Nanobody substitutions against the RNA-binding protein KhpA

The nanobody covers a mostly helical face of KhpA, an RNA-binding protein from Chloroflexota, where a hydrophobic patch is bordered by lysines and arginines. All structures and effects described here come from computation, not from experiment.

Target sequence: MDYKKLHDLLEFIAKGLVNDPESVKVDSSIEENTVHLKLSVATEDIGRVIGKQGRVANSIRHLLRAAASREGMQVIMDVVEPE

Starting nanobody: QVQLVESGGGLVQAGGSLRLSCAASGRTGGINIMGWFRQAPGKERDIVAAINAGSSSSYYADSVKGRFTISRDNAKNTVYLQMNSLKPEDTAVYYCNAMYYDDDEDGFYLSWGQGTQVTVSS

The two are predicted to dock like this:
């Protein structure tokens, strides 16, 4: 399972959308056939990556699913608060 | 809305090169990311490469890294995919994609082109 590609793709997308790309962090893990991606961004950018009614996050998920489907993997992405 | 038109596909022998173009029109000022996906017969659509419209930083799938180069002409809102050392497994329909933010709608949108066929013969 090559979930590093999904990790790197999400990181790339997020850095393209936020005002502070240096605060972007992606943590990834895999269980069975599902890749779990946790996206952390600067606090001022959280609204930008989630969007109204979650629409930005859902668009990001759509791109990730397209990239994941060729290997039969599922992907779950969550936007998390910075620590 | 953003409209995308791909061009530059065709038939090429293995080891050859092609340059794909994707021209964006419409409300292009909000485009954040442009990229290329491809779909081989009977397969799902795969990411190939993407470029950040602002910084010009790039992402490549491992299968094309070192052979393909994505670039952007800022003045023309056009992205290119230079495809070198082509292999038969690169045969696919190549789709341009854009992810753009619309301040008026407060949301991100995805646009896809109609695709351009690339066929690499042995």
């Amino acid at each position: 399972m090559d979930y590093k590609k999904l990790h790197d793709l999400l990181e790339f997308i997020a850095k393209g959308l936020v005002n502070d790309p240096e605060s972007v962090k992606v943590d990834s893990s895999i269980e069975e056939n599902t890749v779990h991606l946790k996206l952390s961004v600067a606090t001022e950018d959280i609204g930008r990556v989630i969007g109204k009614q979650g629409r930005v996050a859902n668009s990001i998920r759509h791109l990730l699913r397209a990239a994941a489907s060729r290997e039969g993997m599922q992907v779950i992405m969550d936007v998390v608060e910075p620590e | 809305q953003v409209q995308l038109v791909e061009s530059g596909g065709g038939l090429v022998q293995a080891g050859g090169s092609l340059r794909l173009s994707c021209a964006a029109s419409g409300r292009t000022g909000g485009i954040n990311i442009m990229g290329w996906f491809r779909q081989a017969p009977g397969k799902e659509r795969d990411i190939v490469a993407a470029i950040n419209a602002g910084s010009s930083s790039s992402y490549y799938a491992d299968s094309v890294k070192g052979r393909f180069t994505i670039s952007r002409d800022n003045a023309k809102n056009t992205v290119y995919l230079q495809m070198n050392s082509l292999k038969p497994e690169d045969t696919a329909v190549y789709y341009c994609n854009a992810m753009y933010y619309d301040d008026d709608e407060d949301g991100f949108y995805l646009s896809w082109g109609q695709g351009t066929q690339v066929t690499v013969s042995s």

Numbering is sequential along each chain and follows no antibody scheme. Each design makes substitutions in the parent sequence, the best nanobody up to that point.

1. S58→T changes a CDR2 residue that grazes target F12, and G107→D a CDR3 residue with no lasting target contact. All told, this variant is predicted to bind more strongly, and it becomes the parent sequence. T58 still only grazes F12, while D107 forms a salt bridge with target R55. That charge pair is the likelier cause, although the substitutions are not tested separately.

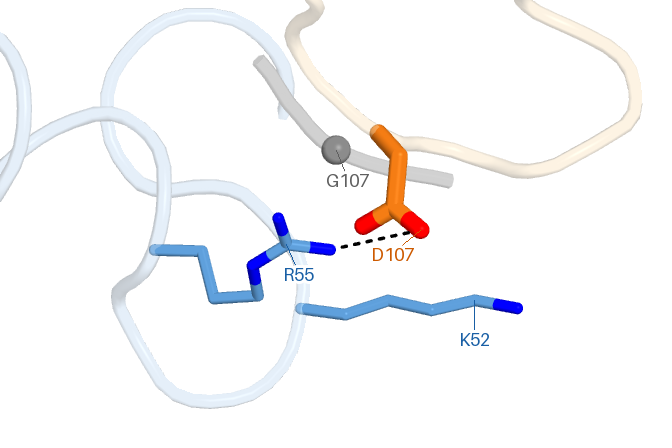
G107→D beside target K52 and R55, with the old residue gray, the new one orange and the target's residues blue. The close-ups each come from a single predicted structure, whose polar contacts are dashed; a bond that most other predictions lack is treated as absent in the text.

2. N32→I and I33→V alter CDR1, where N32 hydrogen-bonds to the backbone of target G16 and I33 rests against target F12, I13 and G16. Following these substitutions, the nanobody is expected to bind more weakly. The pose shifts, I32 meets target L17, and V33 scarcely reaches F12. Both the lost hydrogen bond and the shorter hydrophobic side chain may contribute.

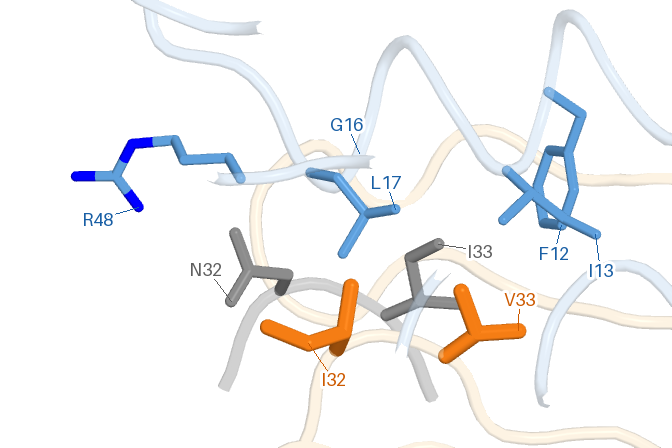
N32→I and I33→V with target F12, I13, G16, L17 and R48.

3. I33→H alone replaces the isoleucine lying against target F12, I13 and G16. Predicted binding with histidine worsens. H33 keeps F12 and I13 but loses G16, and several contacts elsewhere rearrange. A polar ring probably suits this nonpolar surface less well than isoleucine does.

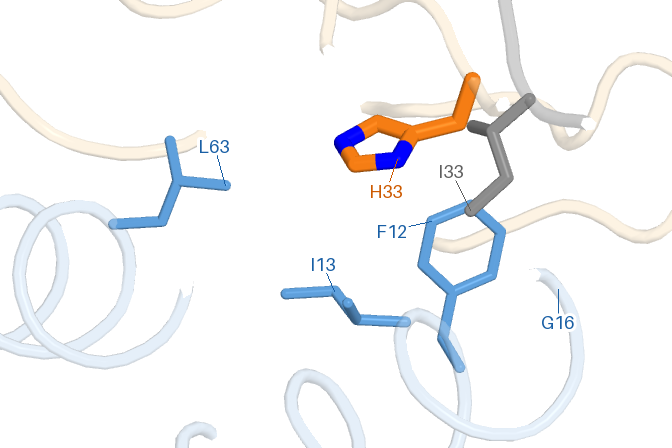
I33→H with target F12, I13, G16 and L63.

4. D107→N replaces the salt-bridge partner of target R55, and L110→T a CDR3 leucine that brushes target S59. All told, the variant binds more weakly in the model. N107 only skims target R55 and V56, and T110 has no stable contact. Losing the charge is a plausible cause, but losing the leucine may also matter.

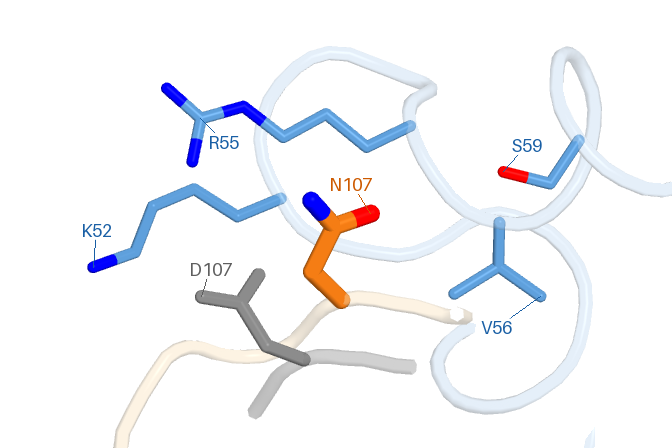
D107→N with target K52, R55, V56 and S59.

5. A50→V and I51→W enlarge neighboring CDR2 residues, of which A50 sits against target F12 and I51 just reaches it. Following these substitutions, predicted binding is weaker. Both positions keep similar contacts, but the pose moves and binder I33 leaves F12. The extra bulk may disturb how the nanobody seats.

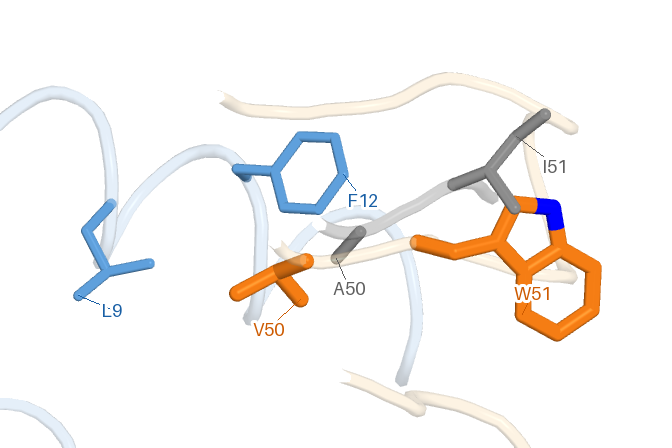
A50→V and I51→W with target L9 and F12.

6. I33→L changes the residue against target F12, I13 and G16, while Y101→L removes a CDR3 ring resting on target R48 and V56. Computed binding with this pair worsens sharply. L33 retains F12 and G16 but not I13, and L101 contacts target L17 instead of R48 and V56. Since leucine is also hydrophobic, shape probably matters at one or both sites.

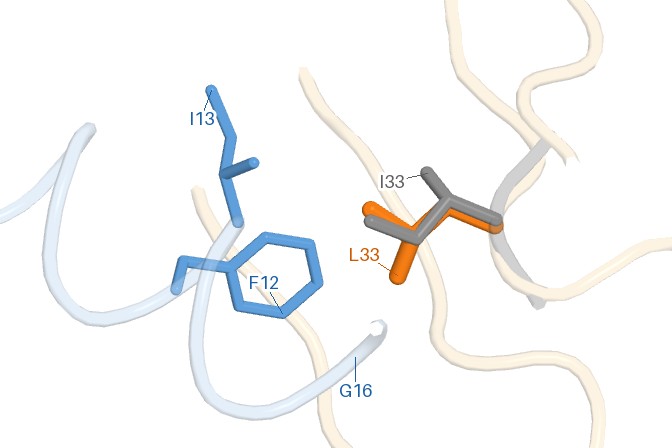
I33→L with target F12, I13 and G16.

7. G30→S adds a small side chain at a CDR1 position with no persistent target contact. All told, the variant is predicted to bind about the same, and the parent sequence stays. S30 also finds no partner, which probably explains the indifference.

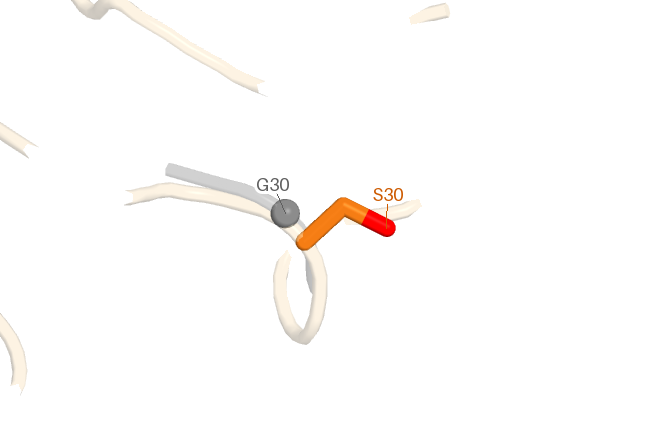
G30→S, with no target residue near enough to draw.

8. G29→S changes the adjacent glycine, likewise without a regular contact. Following this substitution, the nanobody is expected to bind about as strongly as before, and the serine is not kept. S29 stays clear of the target. Elsewhere, binder D107 gains a hydrogen bond to the backbone of target K52 and binder Y109 meets target R55, without evident benefit.

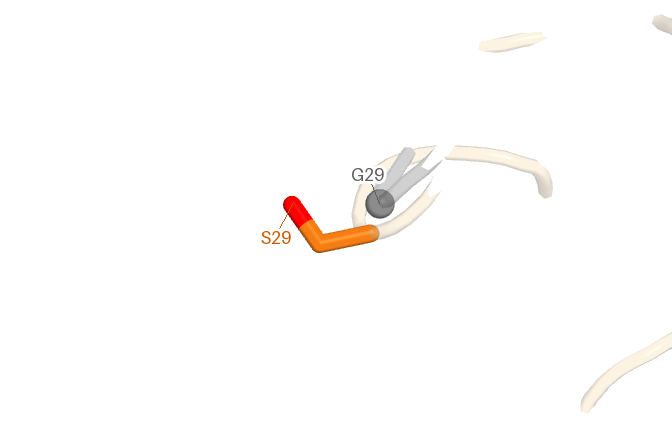
G29→S, with no target residue within drawing distance.

9. Y109→L replaces a CDR3 tyrosine that has no consistent target contact in the parent sequence. Predicted binding with leucine improves greatly, and this design becomes the parent sequence. L109 lies against target R55, which also gains a salt bridge from binder E105. Framework residues F37 and I47 reach target A66 and A67, though some contacts lapse, including binder I33 with target F12. The smaller side chain may let CDR3 settle around the arginine.

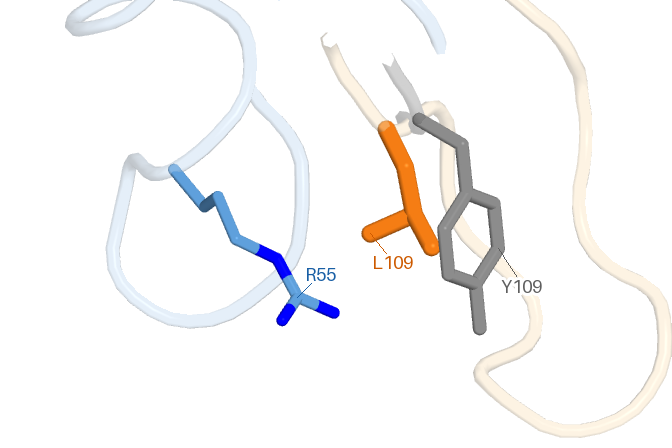
Y109→L with target R55.

10. G54→L in CDR2 and Y101→W in CDR3 change residues that have no stable target contact in the current parent sequence. All told, the variant is predicted to bind more strongly, and both substitutions carry forward. L54 stays off the target, W101 grazes target R48, and binder I33 gains target L17. These small changes do not clearly explain the gain.

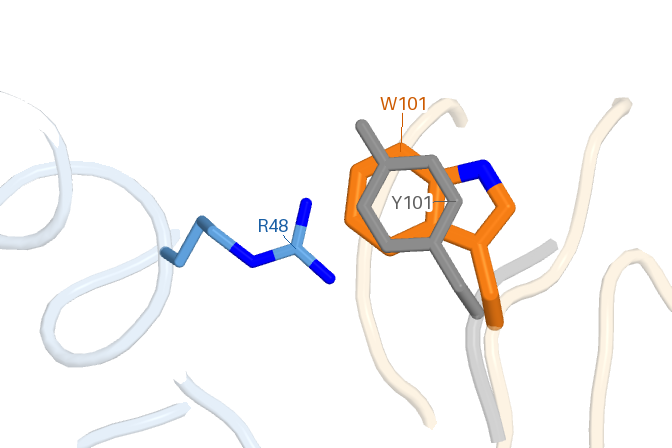
Y101→W with target R48.

11. N32→D changes the residue hydrogen-bonded to the backbone of target G16. Y59→K replaces a CDR2 ring that covers target D8, L9 and F12 and hydrogen-bonds to the backbone of target K5. Following these substitutions, predicted binding is far weaker. No reliable pose emerges, so the new contacts are unknown. Aspartate lacks asparagine's side-chain hydrogen-bond donor and lysine lacks tyrosine's flat face, so either could be responsible.

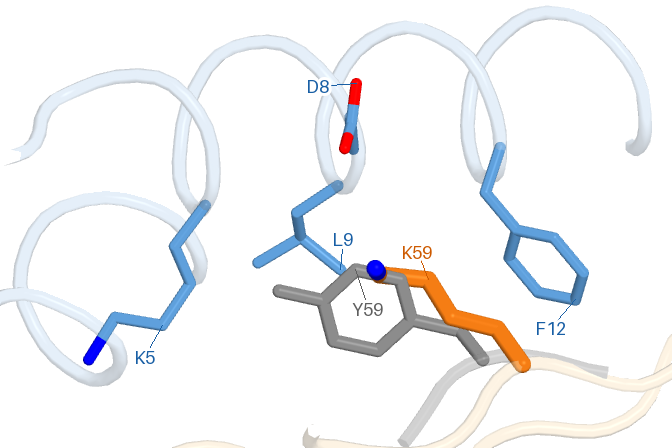
Y59→K with target K5, D8, L9 and F12.

12. N52→D changes a CDR2 residue against target F12, and E105→Y replaces a glutamate that pairs with target R55 and bonds through its backbone to target K52. Modelled binding with this pair worsens greatly. D52 keeps F12 and Y105 keeps the backbone bond, but binder positions 105, 107 and 109 all lose R55. A new salt bridge from binder D106 to K52 apparently cannot compensate, and placing a charge beside F12 may add to the cost.

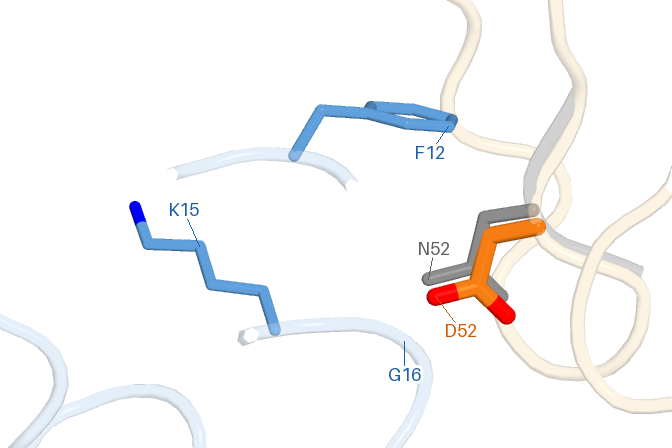
N52→D with target F12, K15 and G16.

13. A50→R replaces the alanine against target F12. D107→P replaces an aspartate that now contacts target G51, K52 and R55, with a hydrogen bond to the K52 backbone and a salt bridge to R55. All told, the variant is predicted to bind far more weakly. It has no trustworthy pose. Arginine may crowd F12, while proline removes the charge and may distort CDR3.

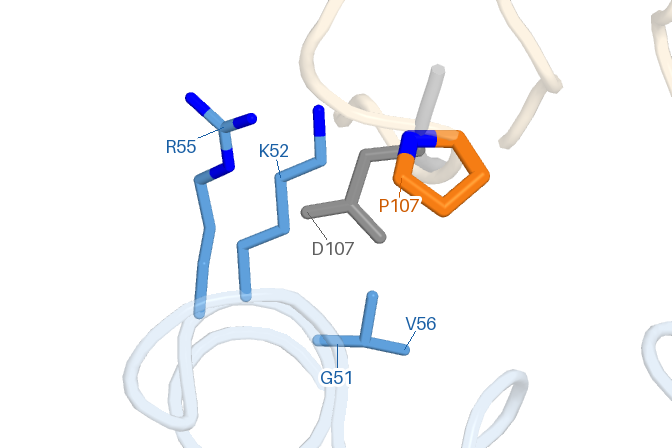
D107→P, laid onto the earlier design's pose, with target G51, K52, R55 and V56.

14. L110→I moves the branch point of a side chain that now rests on target S59 and L63. Following this substitution, the nanobody is expected to bind more weakly. I110 only brushes S59, the framework loses target A66 and A67, and binder Y59 loses its hydrogen bond. Branching next to the backbone seems to fit this helix less well, even at equal size.

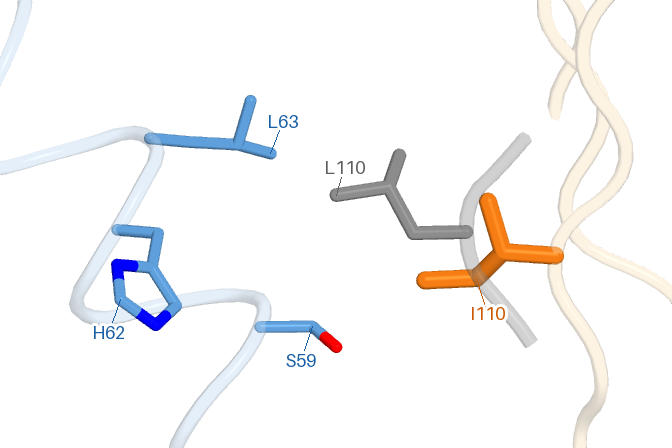
L110→I with target S59, H62 and L63.

15. N52→A trims a residue against target F12, and L109→N replaces the leucine on target R55. Predicted binding with these substitutions worsens markedly. A52 still meets F12 and N109 hydrogen-bonds to R55, but the framework contacts with target A66 and A67 disappear, as does binder Y59's hydrogen bond. A polar contact may be a poor trade for leucine's packing, though N52→A could share the blame.

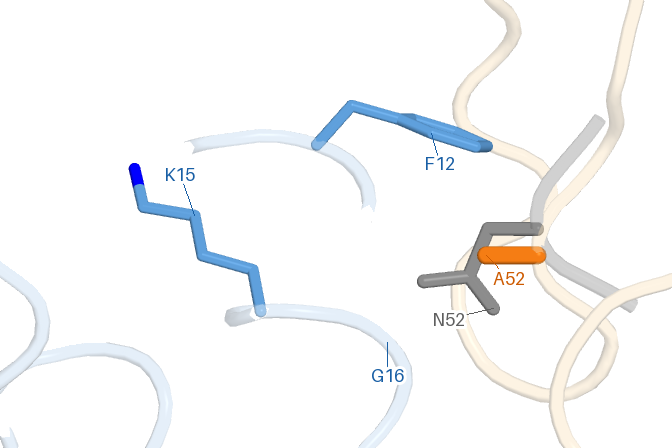
N52→A with target F12, K15 and G16.

16. E105→D and D107→F change both acids that pair with target R55 and hydrogen-bond to target K52. All told, the variant binds far more weakly in the model. D105 hardly reaches either residue, F107 lies on R55 without a charge to offer, and binder L109 loses R55. The result suggests that the charge at 107, the reach at 105, or both are important.

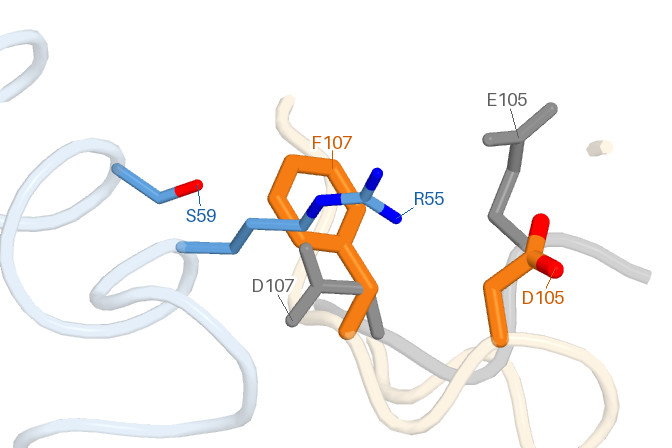
E105→D and D107→F with target R55 and S59, the old binder laid onto the new pose.

17. I33→V shortens the residue now against target I13, G16 and L17. Y59→N removes the ring that spans target D8, L9 and F12 and bonds to the backbone of target K5. Following these substitutions, computed binding is far weaker. V33 keeps only G16, N59 keeps only F12, and the framework loses target A66 and A67. The smaller side chains probably cover too little of the hydrophobic patch.

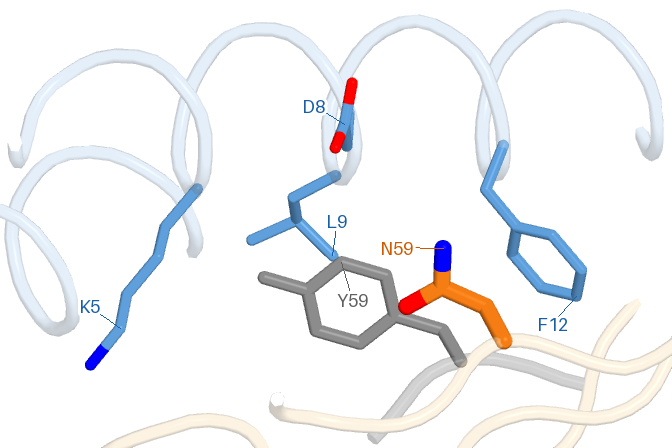
Y59→N with target K5, D8, L9 and F12.

The best nanobody overall is design 10, which carries G54→L, S58→T, Y101→W, G107→D and Y109→L. It has a confidently modelled interface and is predicted to bind far more strongly than the starting nanobody.

Final sequence: QVQLVESGGGLVQAGGSLRLSCAASGRTGGINIMGWFRQAPGKERDIVAAINALSSSTYYADSVKGRFTISRDNAKNTVYLQMNSLKPEDTAVYYCNAMYWDDDEDDFLLSWGQGTQVTVSS

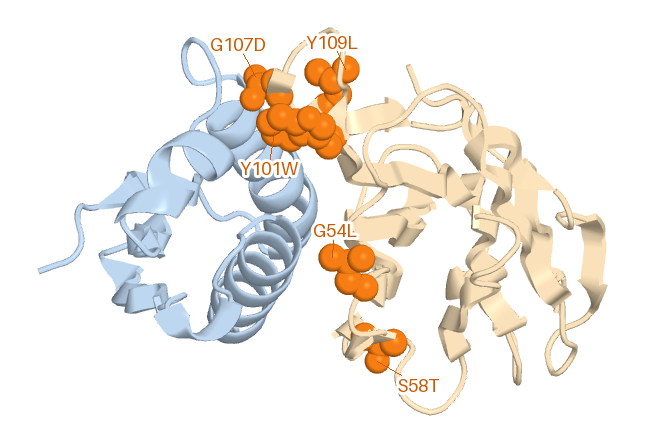
The final complex, with the target pale blue, the binder pale orange and side chains that differ from the start as orange spheres.

The predictions favor a binder that surrounds target R55 with both charge and nonpolar packing: glutamate at 105, aspartate at 107 and leucine at 109, the last being the only gain traced to a single substitution. On the hydrophobic patch, they favor isoleucine at binder position 33 and leucine at 110. Paired substitutions suggest, less directly, keeping binder Y59 aromatic, A50 small and N52 neutral around target F12, and binder N32 as a hydrogen-bond donor to target G16. Binder F108 and framework residues F37, D46, I47 and W112 also line the interface but remain untested, while positions 29 and 30 tolerate serine. The predictions argue against removing the acids near target R55, adding bulk or charge beside target F12, shrinking the side chains that cover the patch, and treating leucine and isoleucine as interchangeable.